# Redesigning a minibinder for a DUF6950 protein

The binder covers a helix and neighboring loops on its target, a DUF6950 domain-containing protein from unclassified Caudoviricetes. This surface mixes aromatic, polar and charged side chains. Every structure and binding effect here is computed, not measured.

Target: MNMNDALTWINLNRDREFEWGDCDCCTFTCDFVKAVAGVDPAENHRGHYTTEYGSKRALVKYGTIEESFDRHFSRVEPAMAMRGDVVMYRSPQGDTLGVKWSGGVLTIADSGVTLVDVSLTDMLTVWSINK

Starting binder, 69 residues: MSEKIKKLKEKLKEILKSQGYSEKEIQKAVDQMDKTLEESKEDFDEETEAPLSVLLNYVLSVAKRKKNQ

Predicted complex (target, then binder):
């Protein structure tokens, strides 16, 4: 992974606002992946829903985001997660996608782009996108 | 569709009762199902059927989040 590309993307995107189908935890994280790895795991989902419920229907219609990530990237143990890896973690709002970064997991919520402190036991799946 | 939604609401009520939800919480979940259908009209694709299990599971998940707040 080119860390200059990752940092540049983060700096350009840190003020984005939440919007289902365009800039939610899934599409925001996949925008990062596209910028640093050249593939979009959300390519079939993006733009096909405008609500939280619509996002659930999209997962049935187009497949789960985990299946899309598995086609492109290898899973790694949560304890071995490195900066720039993608994390799916358990949260009160449901399973959430983000980027492992300095100080936590970078993601987007209703309040905007945020760093979330995620325990190892809440890290459900980690993908290495540095292949 | 109206008869299918009525049956789905009864199933929702039965599940929430079995999980110890109050009548007030159950009524809020039933109302959430109607709200969800109304809010999702613009996401609706004529080629995409409304999968009843996805709607049920979504409304159950919302009820659980509200109970845990």

The binder meets the target mainly through helices 2 and 3. Each design alters the baseline, the best sequence so far.

## Design 1: Q19K/A50E

Q: What do Q19K in helix 1 and A50E in helix 3 do?

A: Predicted binding is improved, and both are kept. Binder Ala50 only grazed target Arg57, whereas glutamate forms a salt bridge with it and hydrogen-bonds to target Tyr53. Position 19 makes no lasting contact either way, so Glu50 is the likelier cause, though it is not tested alone.

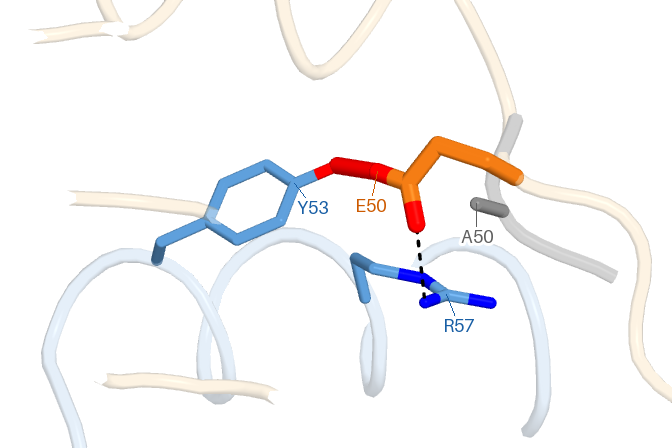
A50E beside target Tyr53 and Arg57, with the old side chain gray, the new one orange and target residues blue. Each close-up shows one of several predicted models, with close polar atoms joined by dashes; the discussion ignores those that don't recur across predictions.

## Design 2: S40T/V54F

Q: How does S40T/V54F, enlarging a residue on each contact helix, compare?

A: It comes out behind in the prediction. Binder Phe54 spreads across target Tyr53, Lys56, Arg57 and Val60, but Thr40 loses serine's hydrogen bond to target Thr51. Broader contact need not mean a better fit.

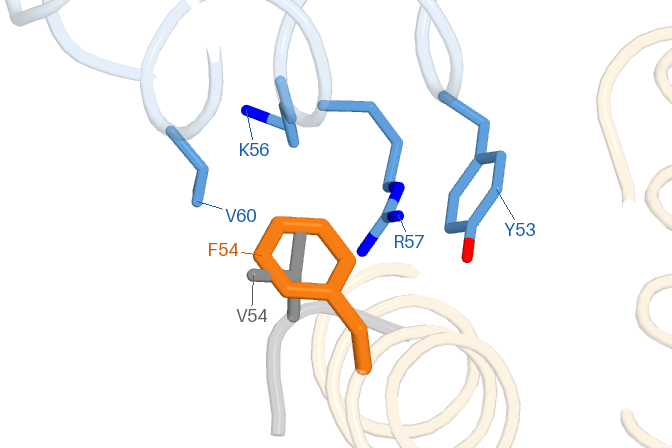
V54F with target Tyr53, Lys56, Arg57 and Val60.

## Design 3: D43N/P51E

Q: What follows from D43N/P51E, which moves a negative charge from helix 2 to helix 3?

A: The pair is predicted to weaken binding. Binder Glu51 gains a salt bridge to target Arg57, but Asn43 gives up aspartate's hydrogen bonds to target Thr50 and Thr51, perhaps the greater loss.

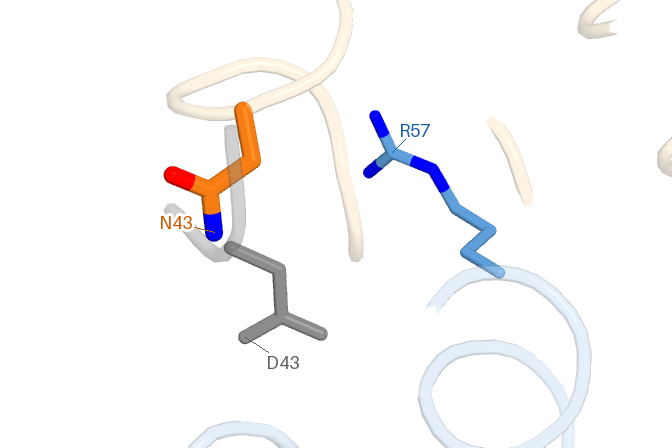
D43N near target Arg57, with the old binder laid onto the new pose.

## Design 4: E50S/L55Y

Q: How does helix 3 take E50S/L55Y?

A: The design is far less likely to bind, by the model, and cannot be placed reliably. Serine cannot replace binder Glu50's salt bridge to target Arg57, and tyrosine may crowd the spot where Leu55 meets target Tyr53.

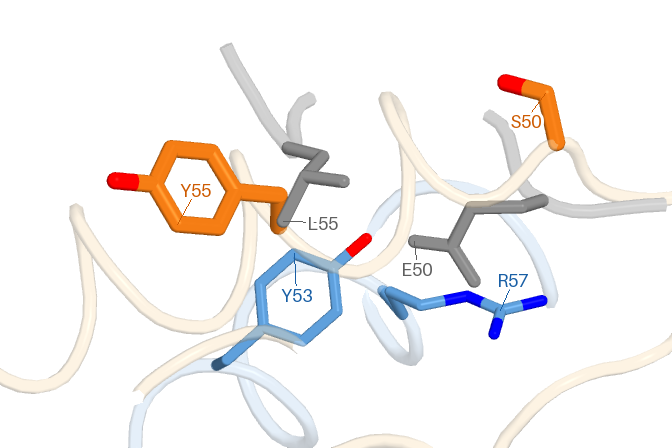
E50S/L55Y laid onto the earlier pose, with target Tyr53 and Arg57.

## Design 5: P51A

Q: What does P51A do alone, early in helix 3?

A: Predicted binding is sharply reduced, with no dependable docked structure. Binder Pro51 rested against target Arg57. Its rigid ring may help position the helix in this baseline, but the contacts do not settle the cause.

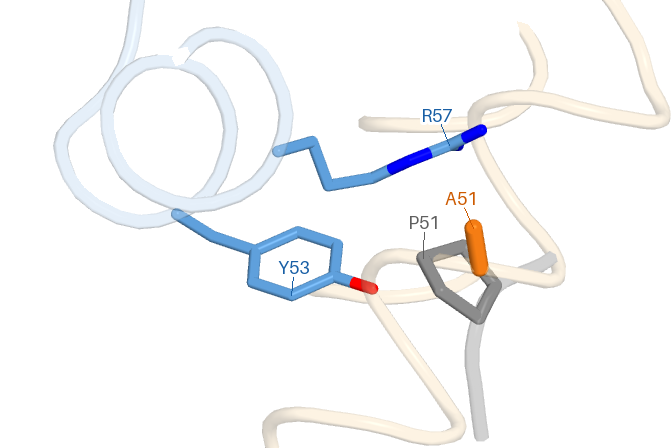
P51A laid onto the earlier pose, with target Tyr53 and Arg57.

## Design 6: L55M/Y58D

Q: Where does L55M/Y58D in helix 3 leave the design?

A: Far behind in the prediction, with its placement uncertain. Binder Leu55 and Tyr58 both lay against target Tyr53, and Tyr58 hydrogen-bonded to target Glu52. Aspartate removes the ring and may repel that glutamate.

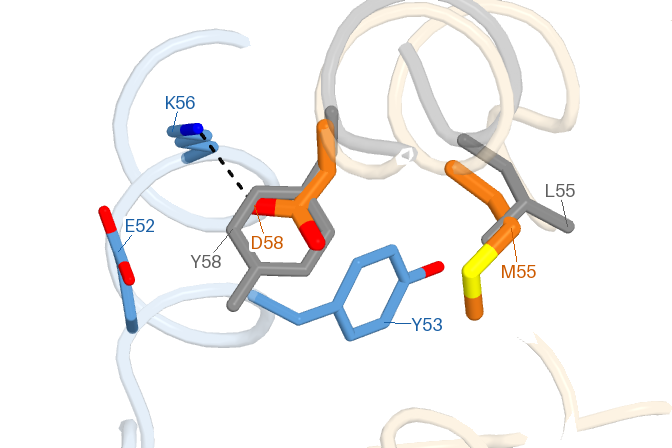
L55M/Y58D with target Glu52, Tyr53 and Lys56.

## Design 7: F44I

Q: What is the effect of F44I in helix 2?

A: It is predicted to strengthen binding and joins the baseline. Binder Phe44 pressed on target Gly54 and Arg57. Isoleucine only brushes Arg57, while binder Asp43 gains a backbone hydrogen bond to that arginine. The smaller side chain may let its neighbor settle closer.

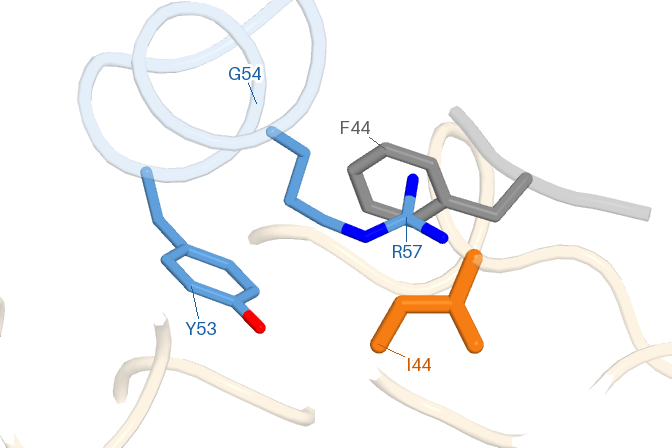
F44I with target Tyr53, Gly54 and Arg57.

## Design 8: D45E/S53K

Q: How does the binder fare with D45E in helix 2 and S53K in helix 3?

A: Predicted binding is essentially unchanged, so neither is kept. The longer Glu45 turns a glancing contact with target Arg57 into a salt bridge, but binder Asp43 loses its bonds to target Thr50, possibly canceling the gain. Binder position 53 stays out of steady contact.

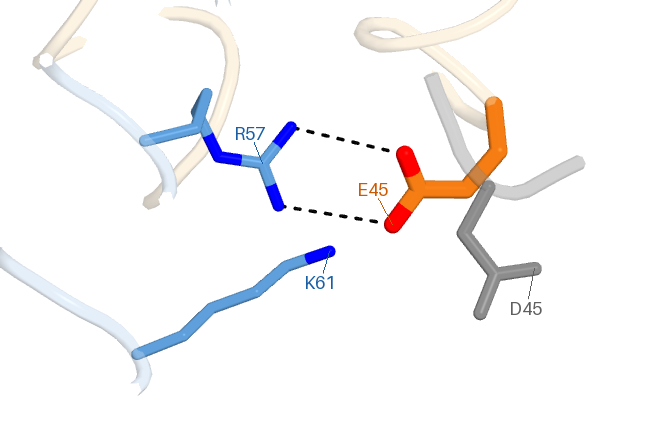
D45E with target Arg57 and Lys61.

## Design 9: V54E/L55M

Q: What happens with V54E/L55M, at adjacent positions in helix 3?

A: The design is predicted to bind much more weakly. Binder Met55 meets target Tyr53 as leucine did. Glu54 pairs with target Arg57 but drops valine's packing on target Lys56 and Val60, suggesting that this site prefers a nonpolar side chain.

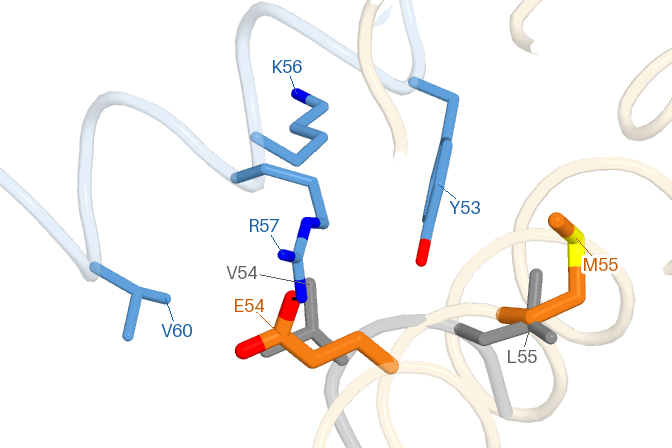
V54E/L55M with target Tyr53, Lys56, Arg57 and Val60.

## Design 10: D43E/I44Q

Q: What does D43E/I44Q do to helix 2?

A: Predicted binding is greatly reduced, and the model finds no convincing complex. The longer glutamate may disturb binder Asp43's hydrogen bonds to target Thr50 and Thr51, while glutamine makes position 44 polar. Either could be responsible.

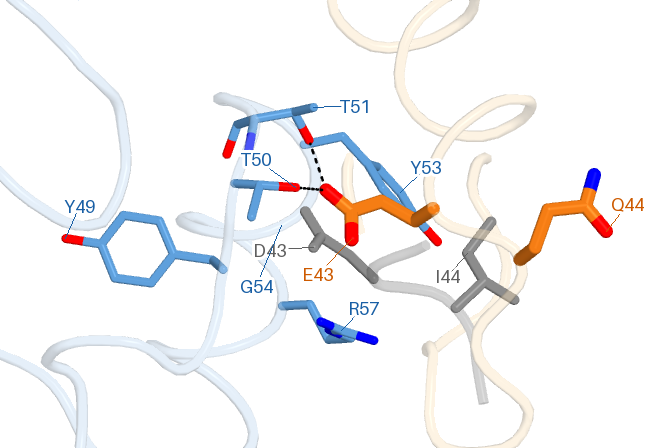
D43E/I44Q with target Tyr49, Thr50, Thr51, Tyr53, Gly54 and Arg57.

## Design 11: L55W/R65V

Q: How does L55W/R65V in helix 3 compare?

A: It is much less likely to bind, by the model, which cannot settle its position. Valine cannot reproduce binder Arg65's salt bridge to target Glu52, and tryptophan may be too large to follow Leu55 against target Tyr53.

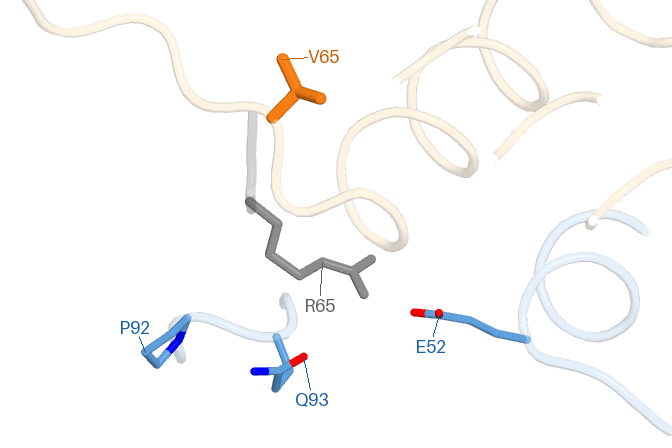
R65V laid onto the earlier pose, with target Glu52, Pro92 and Gln93.

## Design 12: S40T/R65Q

Q: What results when S40T is paired with R65Q?

A: The design comes out far behind in the prediction. Binder Thr40 touches target Thr51 and Tyr53 but again lacks serine's hydrogen bond. Neutral Gln65 loses arginine's hold on target Glu52 and Gln93, so both helices give up a polar link.

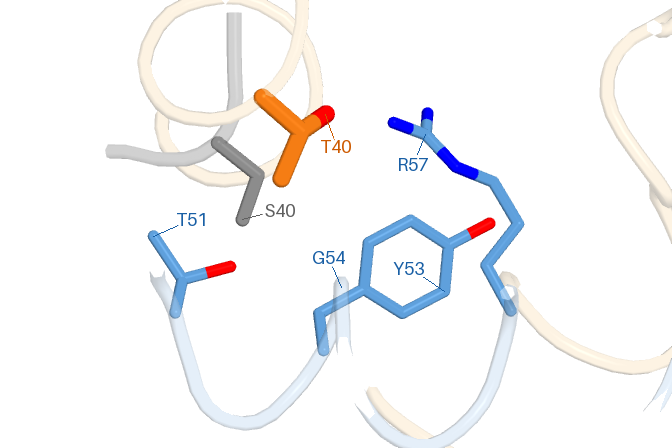
S40T with target Thr51, Tyr53, Gly54 and Arg57.

## Design 13: S40I/D43N

Q: What about S40I/D43N, a turn apart in helix 2?

A: These changes are predicted to weaken binding greatly, leaving no trustworthy arrangement. Isoleucine has no hydroxyl for binder Ser40's bond to target Thr51, and asparagine removes Asp43's charge. Together they probably loosen the grip on the target's threonine loop.

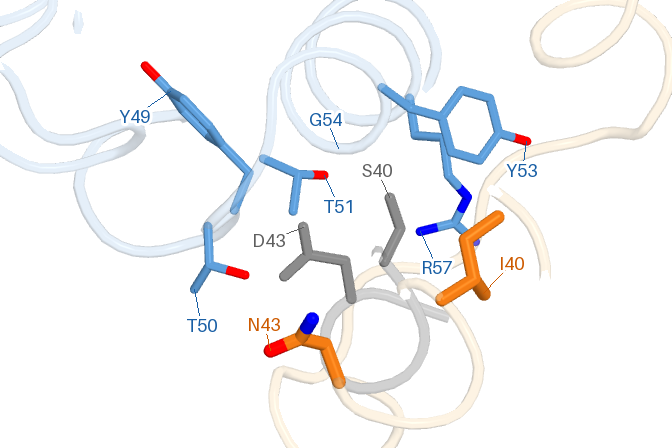
S40I/D43N laid onto the earlier pose, with target Tyr49, Thr50, Thr51, Tyr53, Gly54 and Arg57.

## Design 14: E50M/R65K

Q: How does E50M/R65K, at opposite ends of helix 3, fare?

A: Predicted binding is much reduced. Binder Lys65 preserves the salt bridge to target Glu52, but Met50 only skims target Tyr53 and Arg57. Losing glutamate's hydrogen bond and salt bridge there is the more plausible cause.

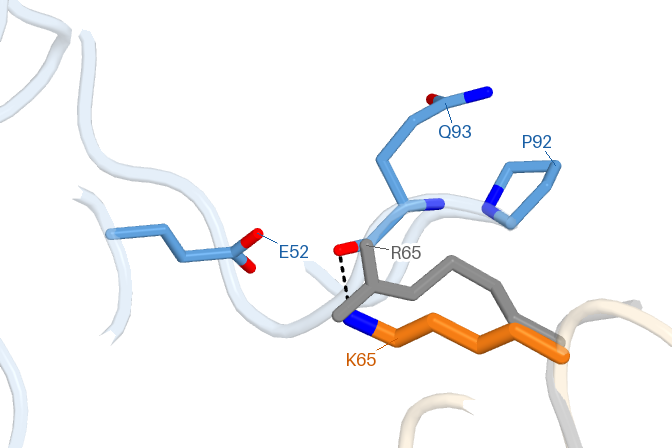
R65K with target Glu52, Pro92 and Gln93.

## Design 15: S40N/P51A

Q: What happens when P51A is combined with S40N?

A: The design is predicted to bind more tightly and becomes the baseline. Binder Asn40 keeps the hydrogen bond to target Thr51 and adds packing there and on target Tyr53. Ala51 trades proline's contact with target Arg57 for a backbone hydrogen bond to Tyr53. Binder Ile44 and Val54 also reach that ring, while Asp43 releases target Thr50.

P51A alone fell far behind in design 5, so its effect seems to depend on context, which now includes Asn40 and Ile44.

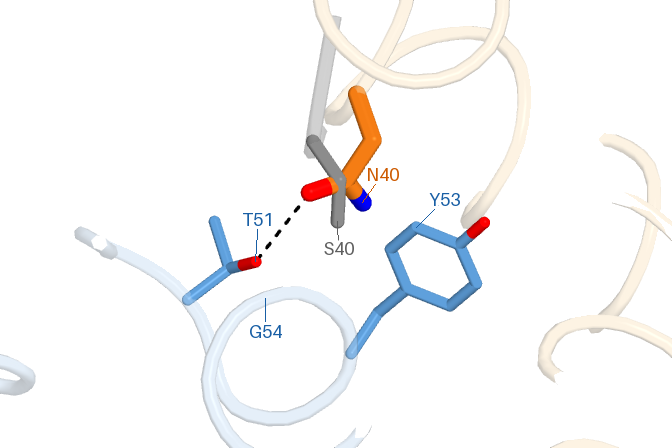
S40N with target Thr51, Tyr53 and Gly54.

## Design 16: D43E/I44L

Q: What does D43E/I44L do on this baseline?

A: It comes out about level in the prediction and is not kept. Binder Leu44 lies against target Tyr53 as isoleucine did, while Glu43 loses the backbone hydrogen bond to target Arg57. Unlike in design 10, position 44 stays nonpolar and Asp43 has already left the threonine loop, either of which may explain the tolerance.

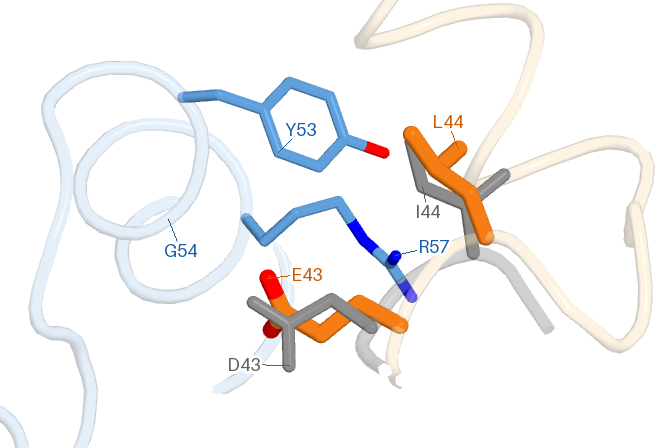
D43E/I44L with target Tyr53, Gly54 and Arg57.

## Design 17: R65Y

Q: What does R65Y do alone, late in helix 3?

A: It makes the design far less likely to bind, by the model. Binder Tyr65 loses the salt bridge to target Glu52 and just grazes target Pro92 and Gln93. The binder shifts, shedding helix 2 contacts too, which suggests that arginine anchors the whole arrangement.

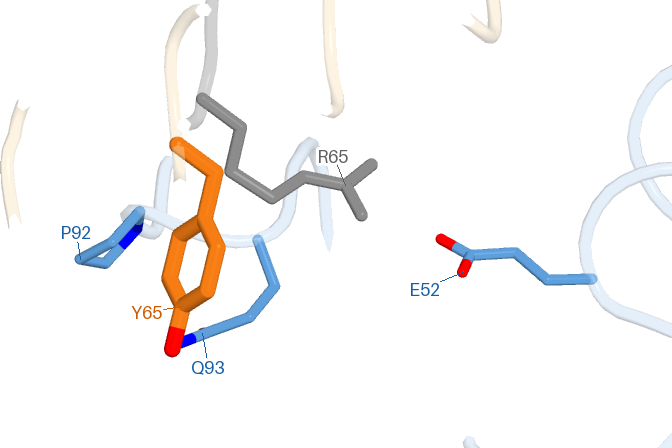
R65Y with target Glu52, Pro92 and Gln93.

## Design 18: Y58L/R65Q

Q: How does helix 3 respond to Y58L/R65Q?

A: The design is predicted to bind far more weakly, with no clear docking position. Leucine lacks binder Tyr58's hydroxyl and glutamine lacks Arg65's charge, so both bonds to target Glu52 are probably lost.

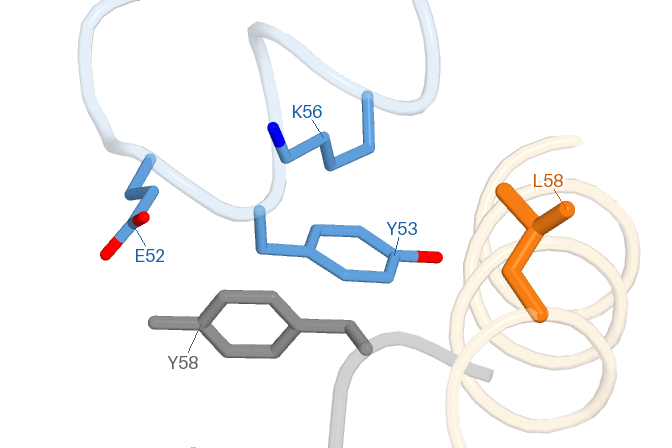
Y58L laid onto the earlier pose, with target Glu52, Tyr53 and Lys56.

## The resulting binder

Design 15 is the best overall, carrying Q19K/S40N/F44I/A50E/P51A. It comes out far ahead of the start in the prediction, and its interface is modelled with confidence.

Final sequence: MSEKIKKLKEKLKEILKSKGYSEKEIQKAVDQMDKTLEENKEDIDEETEEALSVLLNYVLSVAKRKKNQ

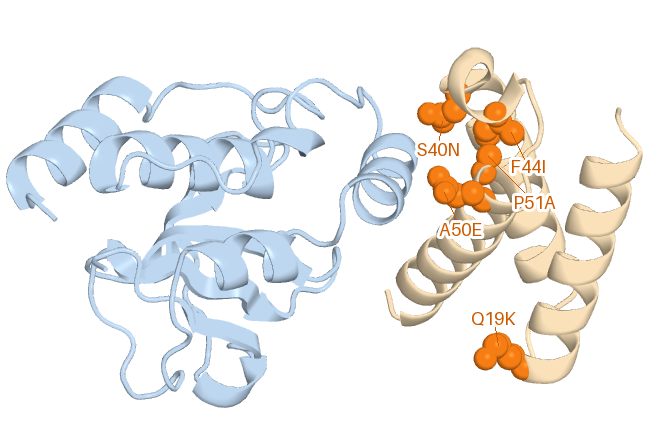
The final complex, with the target pale blue, the binder pale orange and side chains that differ from the start as orange spheres.

## What this target wants

The predictions favor surrounding target Tyr53, using binder Thr36, Asn40, Asp43, Ile44, Val54, Leu55 and Tyr58. Medium-sized aliphatic side chains suit positions 44, 54 and 55. Position 40 does best with a side chain that hydrogen-bonds to target Thr51, and alanine at 51 is favored only in the company of Asn40 and Ile44.

Charge pairs flank this center. Binder Glu50 meets target Arg57, while binder Arg65 meets target Glu52, supported by Tyr58's hydroxyl.

The predictions disfavor removing either charge or replacing Tyr58. Designs with threonine or isoleucine at 40, asparagine at 43, or aromatics at 54 or 55 also fall behind, though always alongside another change. Avoid giving up established packing or hydrogen bonds just to add another salt bridge to target Arg57.